The target is 15-hydroxyprostaglandin dehydrogenase [NAD(+)] from Hemiptera, possibly a single domain of it.

Target sequence: MDLKGKVALVTGAAAGIGKAYCEELLKNGAKVSLCDINCQQGEQLVEQLCLKYGRDRALFCQCDVTDYNQFEESFEKTLAAFGNLDIVINNAGIFNDRFWELEVDVNLVS

Starting nanobody, numbered sequentially like the target: DVQLQASGGGSVQAGGSLRLSCVASQNIVSTYAMGWYRQVPGSQRERVALIYKSLIIYAGSVEGRFTISRDNAKNSIYLQMNNLKPEDSAVYYCRAFRFRNYWGQGTQVTVSS

Predicted complex (target, then binder):
């Protein structure tokens, strides 16, 4: 699957399954905004990913997903930095009732 | 669910102007990322203009010639296209995005030399 020119935002991105999503998206050519409450871990991961996949391919947004204002700030920061946003993976939203109704849309480029 | 209806396409000579309109079925233009995208056969859709809150972004090829705007009362966004060039010919799509993509029907813009 070729995701060149696509931009994704992933919550809960600093570790575990969220990190795996980010790596897979980057492998397929996407740019990724990594959103997580753990700033130290998230910033370290973004630095590692940019070294591996290229400058300006990943961005960190500190985001407590229980605070939708912080999510909206992450959304806006992603748009400002990358110029678009195509995919949202709400990996952290399993524990956030305001995002509970979000659909993870893996697709969709077909 | 969200439905988008785009209109205003047509044929025009180079140097001319067109104004595209997109009406949303719900009051979403102030809260969703709204945009205009265009596609020529054999290519992916490319972002022409995007508006989200106070943020406005243009493709470099249209900056200074195209203006995106919105009217919250009419649930609409617009694309004013001035000084049109043959390379602007494409199908133009309206888009709304927050967590899912919603696309309008395309409207053809044809610019002749």
């Amino acid at each position: 699957m070729d995701l060149k020119g696509k931009v994704a935002l992933v919550t809960g991105a600093a570790a575990g399954i969220g990190k795996a999503y980010c790596e897979e998206l980057l492998k397929n050519g996407a740019k990724v905004s990594l959103c997580d409450i753990n700033c130290q871990q998230g910033e370290q991961l973004v630095e590692q990913l940019c070294l591996k996949y290229g400058r300006d391919r990943a961005l960190f947004c500190q985001c407590d997903v229980t605070d939708y204002n912080q999510f909206e700030e992450s959304f806006e920061k992603t748009l400002a930095a990358f110029g678009n946003l195509d995919i949202v993976i709400n990996n952290a939203g399993i524990f956030n009732d305001r995002f509970w109704e979000l659909e993870v849309d893996v697709n969709l480029v077909s | 669910d969200v439905q988008l209806q785009a209109s205003g396409g047509g044929s025009v000579q180079a140097g001319g102007s067109l104004r595209l309109s997109c009406v949303a079925s719900q009051n979403i233009v102030s809260t969703y990322a709204m945009g205009w995208y265009r596609q020529v056969p054999g290519s992916q859709r490319e972002r022409v203009a995007l508006i989200y809150k106070s943020l406005i972004i243009y493709a470099g090829s249209v900056e200074g010639r195209f203006t995106i705007s919105r009217d919250n009362a009419k649930n609409s966004i617009y694309l004013q296209m001035n000084n049109l060039k043959p390379e602007d010919s494409a199908v133009y799509y309206c888009r709304a995005f927050r967590f899912r993509n919603y696309w309008g029907q395309g409207t053809q813009v044809t610019v002749s030399s």

All structures and binding outcomes described here come from computation rather than measurement.

## Variant 1: F97R and R98H

In the binder's CDR3, F97 rests against target F75 and L85 through V88, while R98 forms a salt bridge with target E72. What happens with F97R and R98H together?

Prediction: The pair is expected to hurt badly, and no reliable complex emerges. Burying a charge and weakening a salt bridge are both plausible causes. The starting design remains the parent sequence, against which variants are compared.

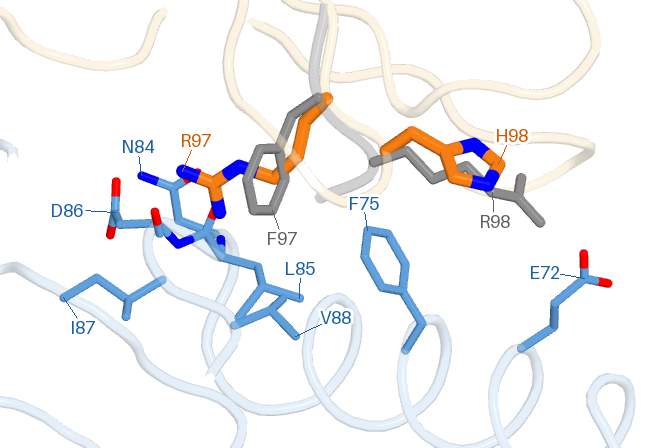
F97R and R98H overlaid on the parent pose near target E72, F75 and N84 through V88, with old side chains gray, new ones orange and target residues blue. Each close-up shows one of several predicted models, with close polar atoms joined by dashes; the text follows the consensus of the predictions, so the two can differ.

## Variant 2: Y52N

Binder Y52, in CDR2, lies against F75, E76 and L79 on a target helix. How does Y52N affect binding?

Prediction: Predicted affinity falls sharply, with no dependable pose. Small, polar asparagine probably cannot cover the surface that the ring does.

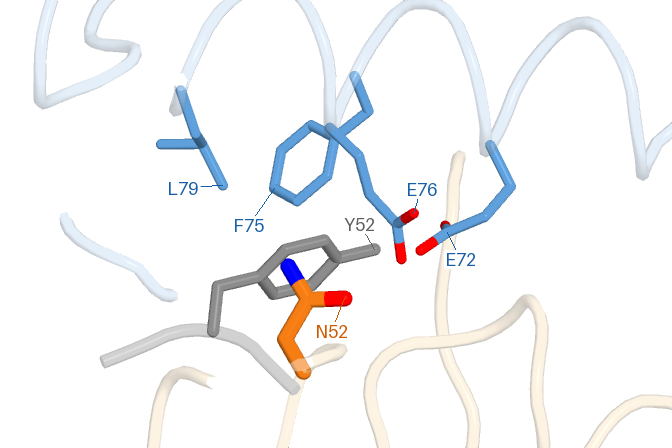
Y52N beside target E72, F75, E76 and L79.

## Variant 3: R98K

R98K keeps the positive charge with which binder R98 pairs with target E72. Does the kind of cation matter?

Prediction: Predicted affinity rises. K98 retains the salt bridge and also packs against and hydrogen-bonds to target Y68. The slimmer lysine may fit this helix more easily. R98K enters the parent sequence.

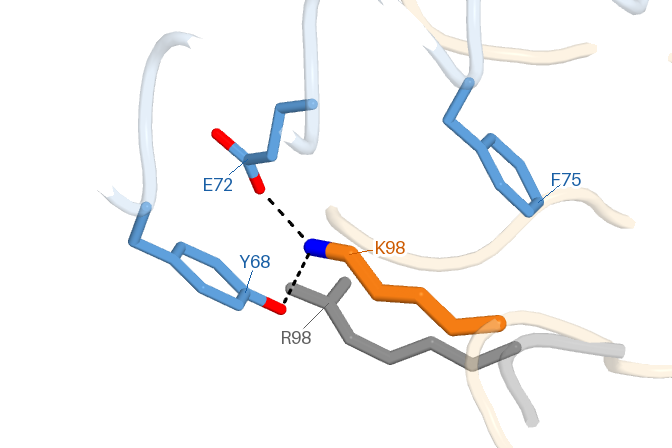
R98K with target Y68, E72 and F75.

## Variant 4: F97R

Binder F97 touches target F75, L85, D86 and V88 in the new parent. What does F97R do alone?

Prediction: It is expected to hurt greatly even without R98H, leaving the docking uncertain. Despite the acidic D86 nearby, the site is mostly hydrophobic and probably suits a charge poorly.

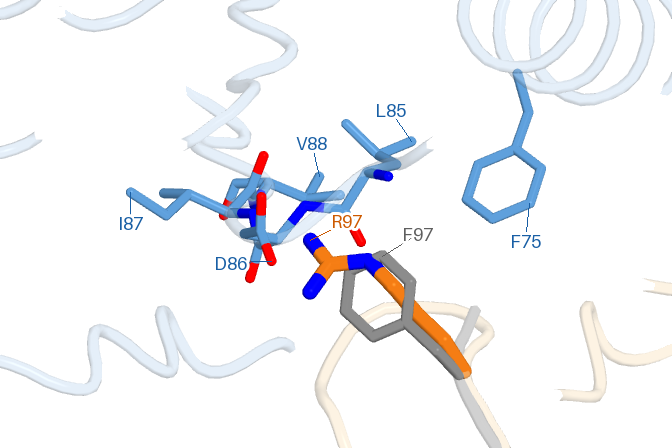
F97R overlaid on the parent pose, among target F75 and L85 through V88.

## Variant 5: L55I

Binder L55, in CDR2, contacts target L79 and A80. What follows from L55I, a swap between isomers?

Prediction: There is a large fall in predicted affinity, and the binder finds no convincing placement. Isoleucine branches closer to the backbone, so shape may matter here as well as hydrophobicity.

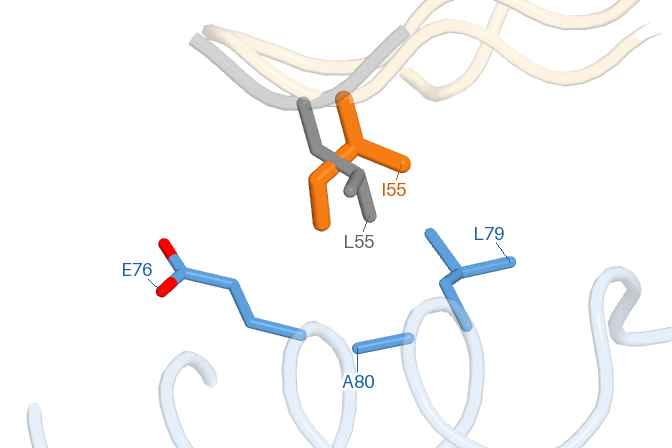
L55I near target E76, L79 and A80.

## Variant 6: R95Q

Binder R95, in CDR3, hydrogen-bonds to target N84 and the backbone of L85. Can glutamine do the same job in R95Q?

Prediction: The change is expected to hurt severely, and no trustworthy pose results. Glutamine can donate hydrogen bonds, but it is shorter and neutral, and may not reach both partners on this loop.

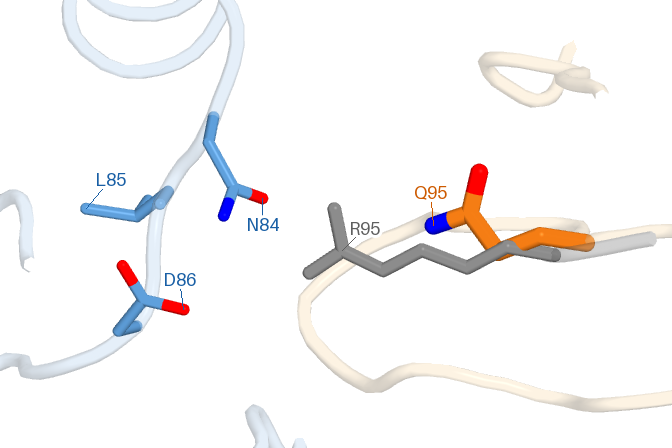
R95Q beside target N84, L85 and D86.

## Variant 7: L50S and N101S

Binder L50, in CDR2, leans on target L79, and binder N101, in CDR3, touches target D105. What is the effect of L50S with N101S?

Prediction: Predicted affinity drops steeply, without a well-defined complex. Serine at 50 would remove nonpolar cover from L79, though neither change is tested alone.

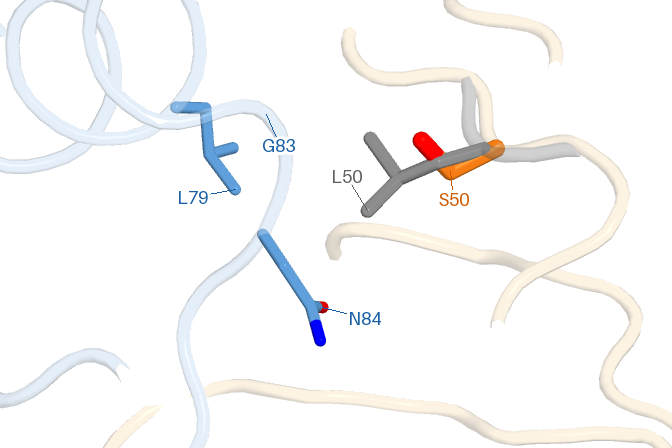
L50S overlaid on the parent pose, near target L79, G83 and N84.

## Variant 8: L55Y

L55Y puts an aromatic ring where binder L55 meets target L79 and A80. How does it fare?

Prediction: It is expected to hurt a great deal, and the pose becomes unreliable. With isoleucine also disfavored, this spot seems to need leucine's particular size and shape.

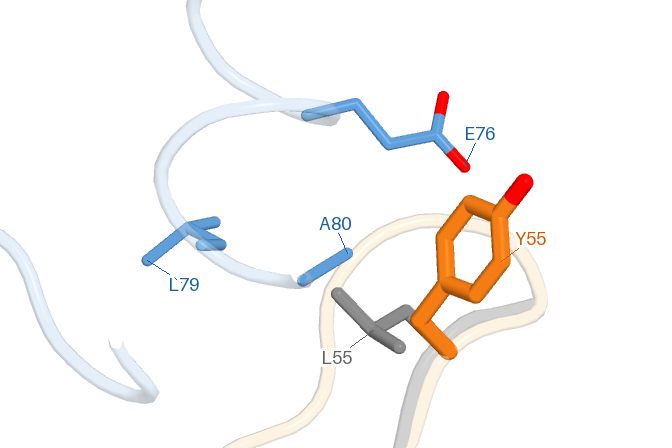
L55Y near target E76, L79 and A80.

## Variant 9: Y52V

Y52V replaces the binder ring lying across target F75, E76 and L79 with a small nonpolar group. What is the outcome?

Prediction: Predicted affinity falls a long way, with no credible docking. Hydrophobicity alone appears insufficient, probably because valine cannot span the three residues.

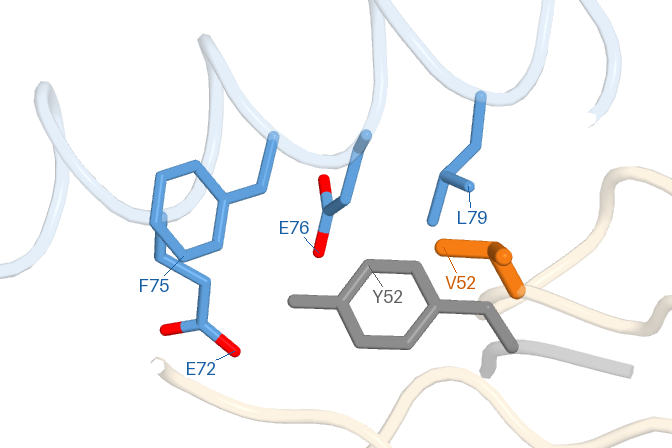
Y52V beside target E72, F75, E76 and L79.

## Variant 10: F97I

F97I keeps a hydrophobic binder side chain at the site formed by target F75, L85, D86 and V88. Does it matter that the ring goes?

Prediction: The change is expected to hurt heavily, and the complex is no longer modelled reliably. Shorter, branched isoleucine probably fills the space less well than a flat ring.

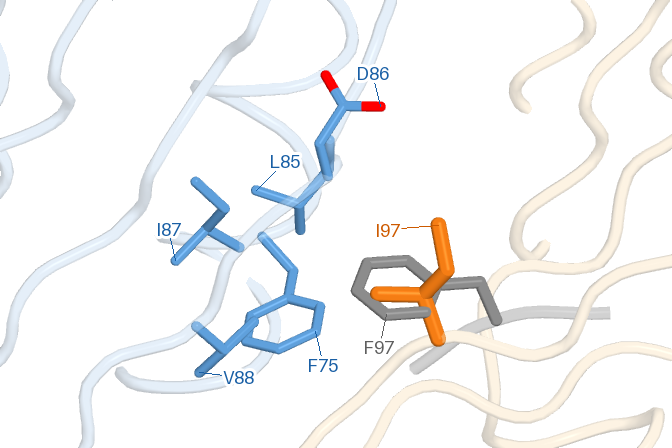
F97I among target F75 and L85 through V88.

## Variant 11: Y52R

Binder Y52 touches the acidic target E76 as well as F75 and L79. What does the positive charge of Y52R bring?

Prediction: It brings a steep fall in predicted affinity and no settled pose. Any attraction to E76 apparently cannot replace the ring's packing.

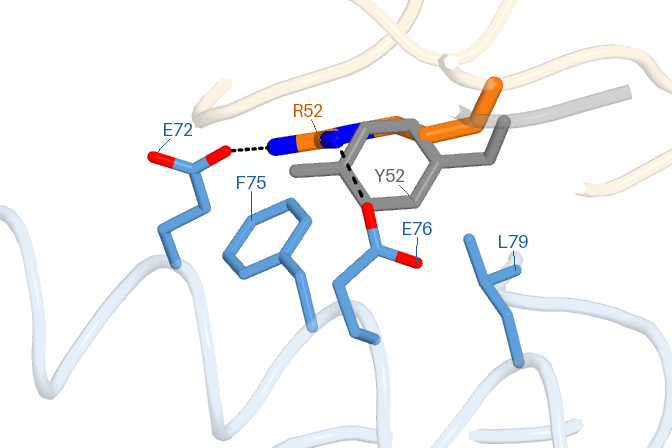
Y52R beside target E72, F75, E76 and L79.

## Variant 12: Y52N and K98F

Binder Y52 covers target F75, E76 and L79, while binder K98 engages target Y68 and E72. What happens when Y52N is combined with K98F?

Prediction: The combination is expected to hurt badly, yielding no dependable complex. Phenylalanine cannot form the salt bridge, but Y52N is already very damaging alone, so the effect of K98F is unknown.

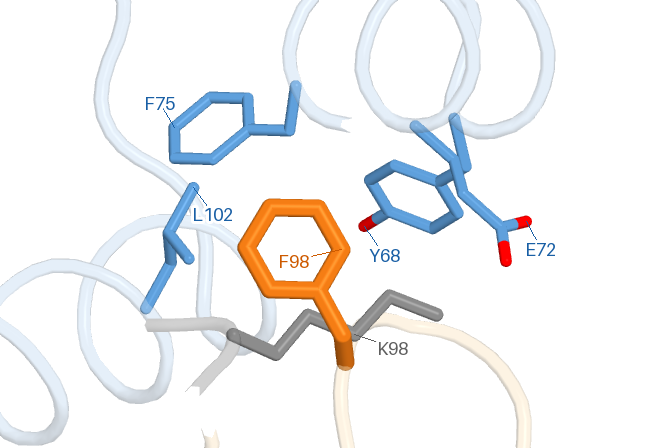
K98F with target Y68, E72, F75 and L102.

## Variant 13: F97W and N101Y

Binder F97 sits against target F75, L85, D86 and V88, and binder N101 against target D105. How do the larger side chains of F97W and N101Y fare?

Prediction: Predicted affinity falls sharply, and the binder's position is uncertain. Tryptophan may overfill its site, although N101Y could also be responsible.

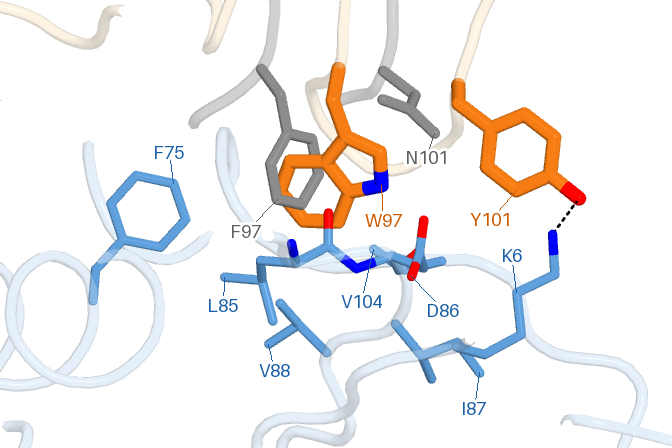
F97W and N101Y with target K6, F75, L85 through V88, and V104.

## Variant 14: A33L and Y52W

Binder A33, in CDR1, touches target F75, which binder Y52 contacts along with E76 and L79. What does adding bulk through A33L and Y52W do?

Prediction: The pair is expected to hurt greatly, with no convincing pose. Crowding around F75 is a reasonable guess, but the two effects cannot be separated.

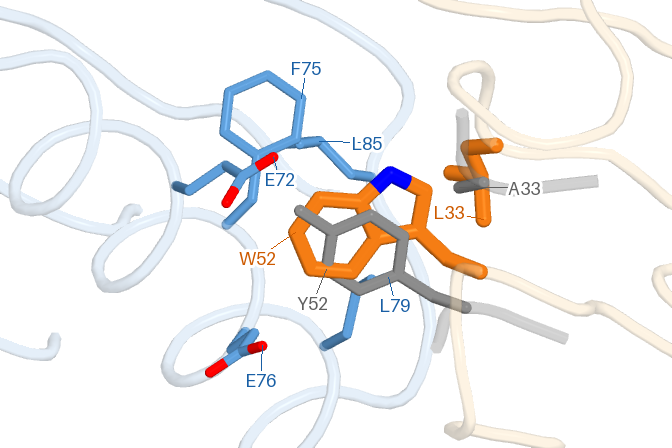
A33L and Y52W near target E72, F75, E76, L79 and L85.

## Variant 15: F97M

F97M offers a flexible nonpolar chain where binder F97 meets target F75, L85, D86 and V88. Can it stand in for the ring?

Prediction: Predicted affinity falls, though less than with the other changes at 97. M97 keeps F75 and L85 but loses D86 and V88. Binder R95 also loses its hydrogen bond to target N84, and binder K98 its packing on target Y68. Methionine seems to adapt to the site while filling it only partly.

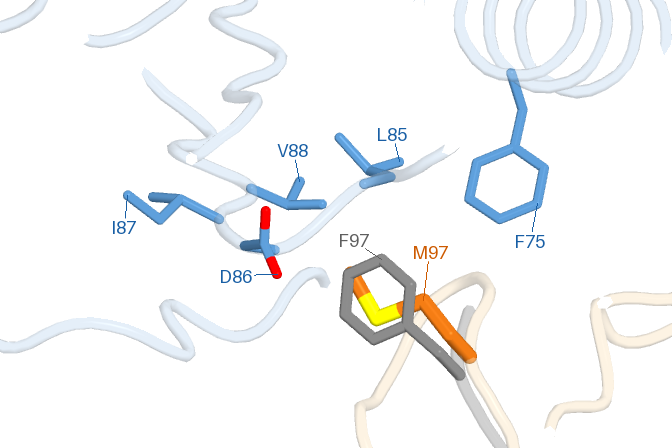
F97M among target F75 and L85 through V88.

## Variant 16: I57L and F99V

Binder I57, in CDR2, touches target G83, and binder F99, in CDR3, rests on target Y68 and F71. What do I57L and F99V do together?

Prediction: They are expected to help. L57 still touches G83, while V99 keeps Y68 and F71 and adds the target's R98 and F99. The pose shifts: binder F97 gains target L79 but leaves D86 and V88, and binder K98 stops packing on Y68. The smaller valine may let the loop settle differently, but neither change can be credited alone. Both join the parent sequence.

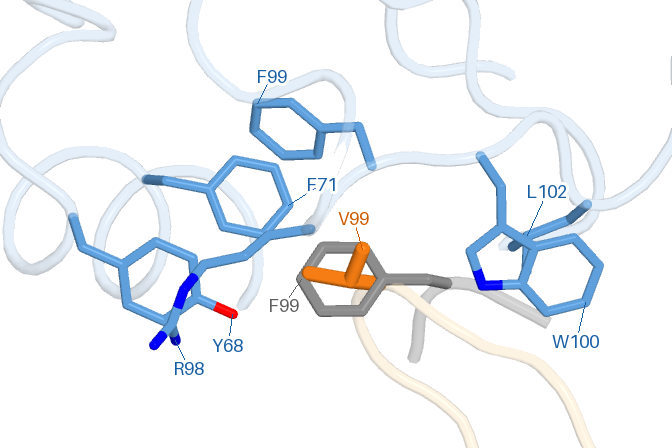
Binder F99V with the target's Y68, F71, R98, F99, W100 and L102.

## Variant 17: K98R

Binder K98 now packs against target E72 and F75 and forms a salt bridge with E72. What does restoring arginine with K98R do in this pose?

Prediction: Predicted affinity falls. The arginine hydrogen-bonds to target Y68 but gives up the salt bridge and packing, and binder V99 loses target F99. Lysine is favored in both settings, probably for its fit beside E72 more than for any bond to Y68, and it stays in the parent sequence.

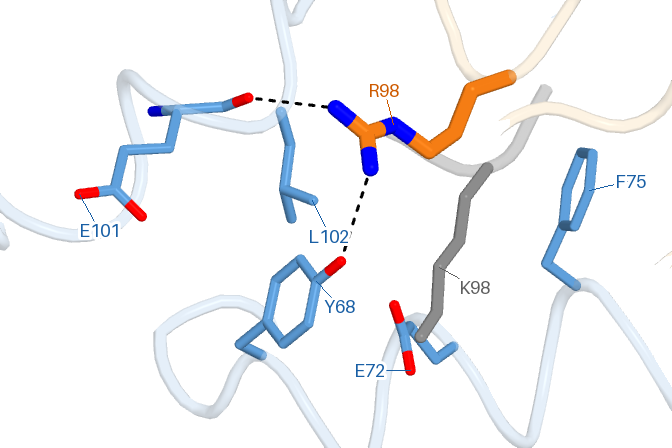
K98R with target Y68, E72, F75, E101 and L102.

## Variant 18: T31D

Binder T31, in CDR1, makes no steady contact with the target. What does adding an acid through T31D do?

Prediction: The change is expected to help. D31 lies near target E72, where like charges should repel, and binder V99 loses its contact with target F99, so the contacts do not explain the gain. T31D is kept.

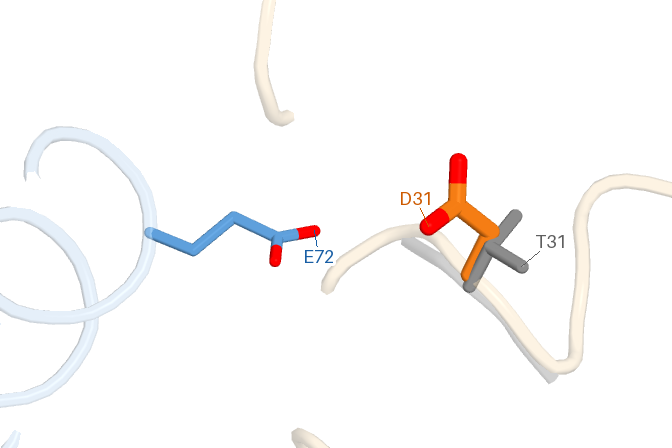
T31D near target E72.

## What the target wants

The best design carries T31D, I57L, R98K and F99V. Its modelled interface is confident, and its predicted affinity is far above that of the starting design.

Final sequence: DVQLQASGGGSVQAGGSLRLSCVASQNIVSDYAMGWYRQVPGSQRERVALIYKSLILYAGSVEGRFTISRDNAKNSIYLQMNNLKPEDSAVYYCRAFKVRNYWGQGTQVTVSS

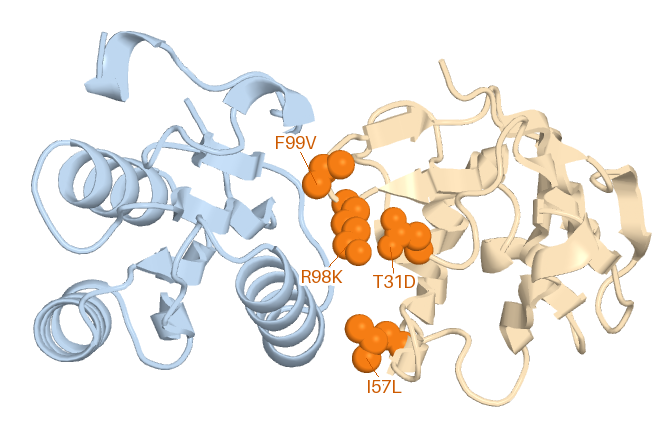
The final complex, with the target pale blue, the binder pale orange and side chains that differ from the start as orange spheres.

The predictions favor closely fitted cover for the target's helical patch of F75, L79 and A80 and the neighboring L85. Binder F97, Y52 and L55 are preferred over every replacement tried, suggesting a need for rings at 97 and 52 and leucine's shape at 55. Binder A33 and L50 complete the patch, though they are only changed in pairs.

Around this core, the predictions favor a long hydrogen-bond donor, binder R95, for target N84 and L85, and lysine at binder 98 for target E72. Binder K53 also pairs with E72, and framework Y37 and R47 hydrogen-bond to target N84 and G83, but these three are untested. The gains from L57 with V99, and from D31, offer less certain chemical lessons.

The changes to avoid, on these predictions, are charged or smaller side chains at binder 52 and 97, altered branching or a ring at 55, and a shorter, neutral side chain at 95. Extra bulk around target F75 also looks risky.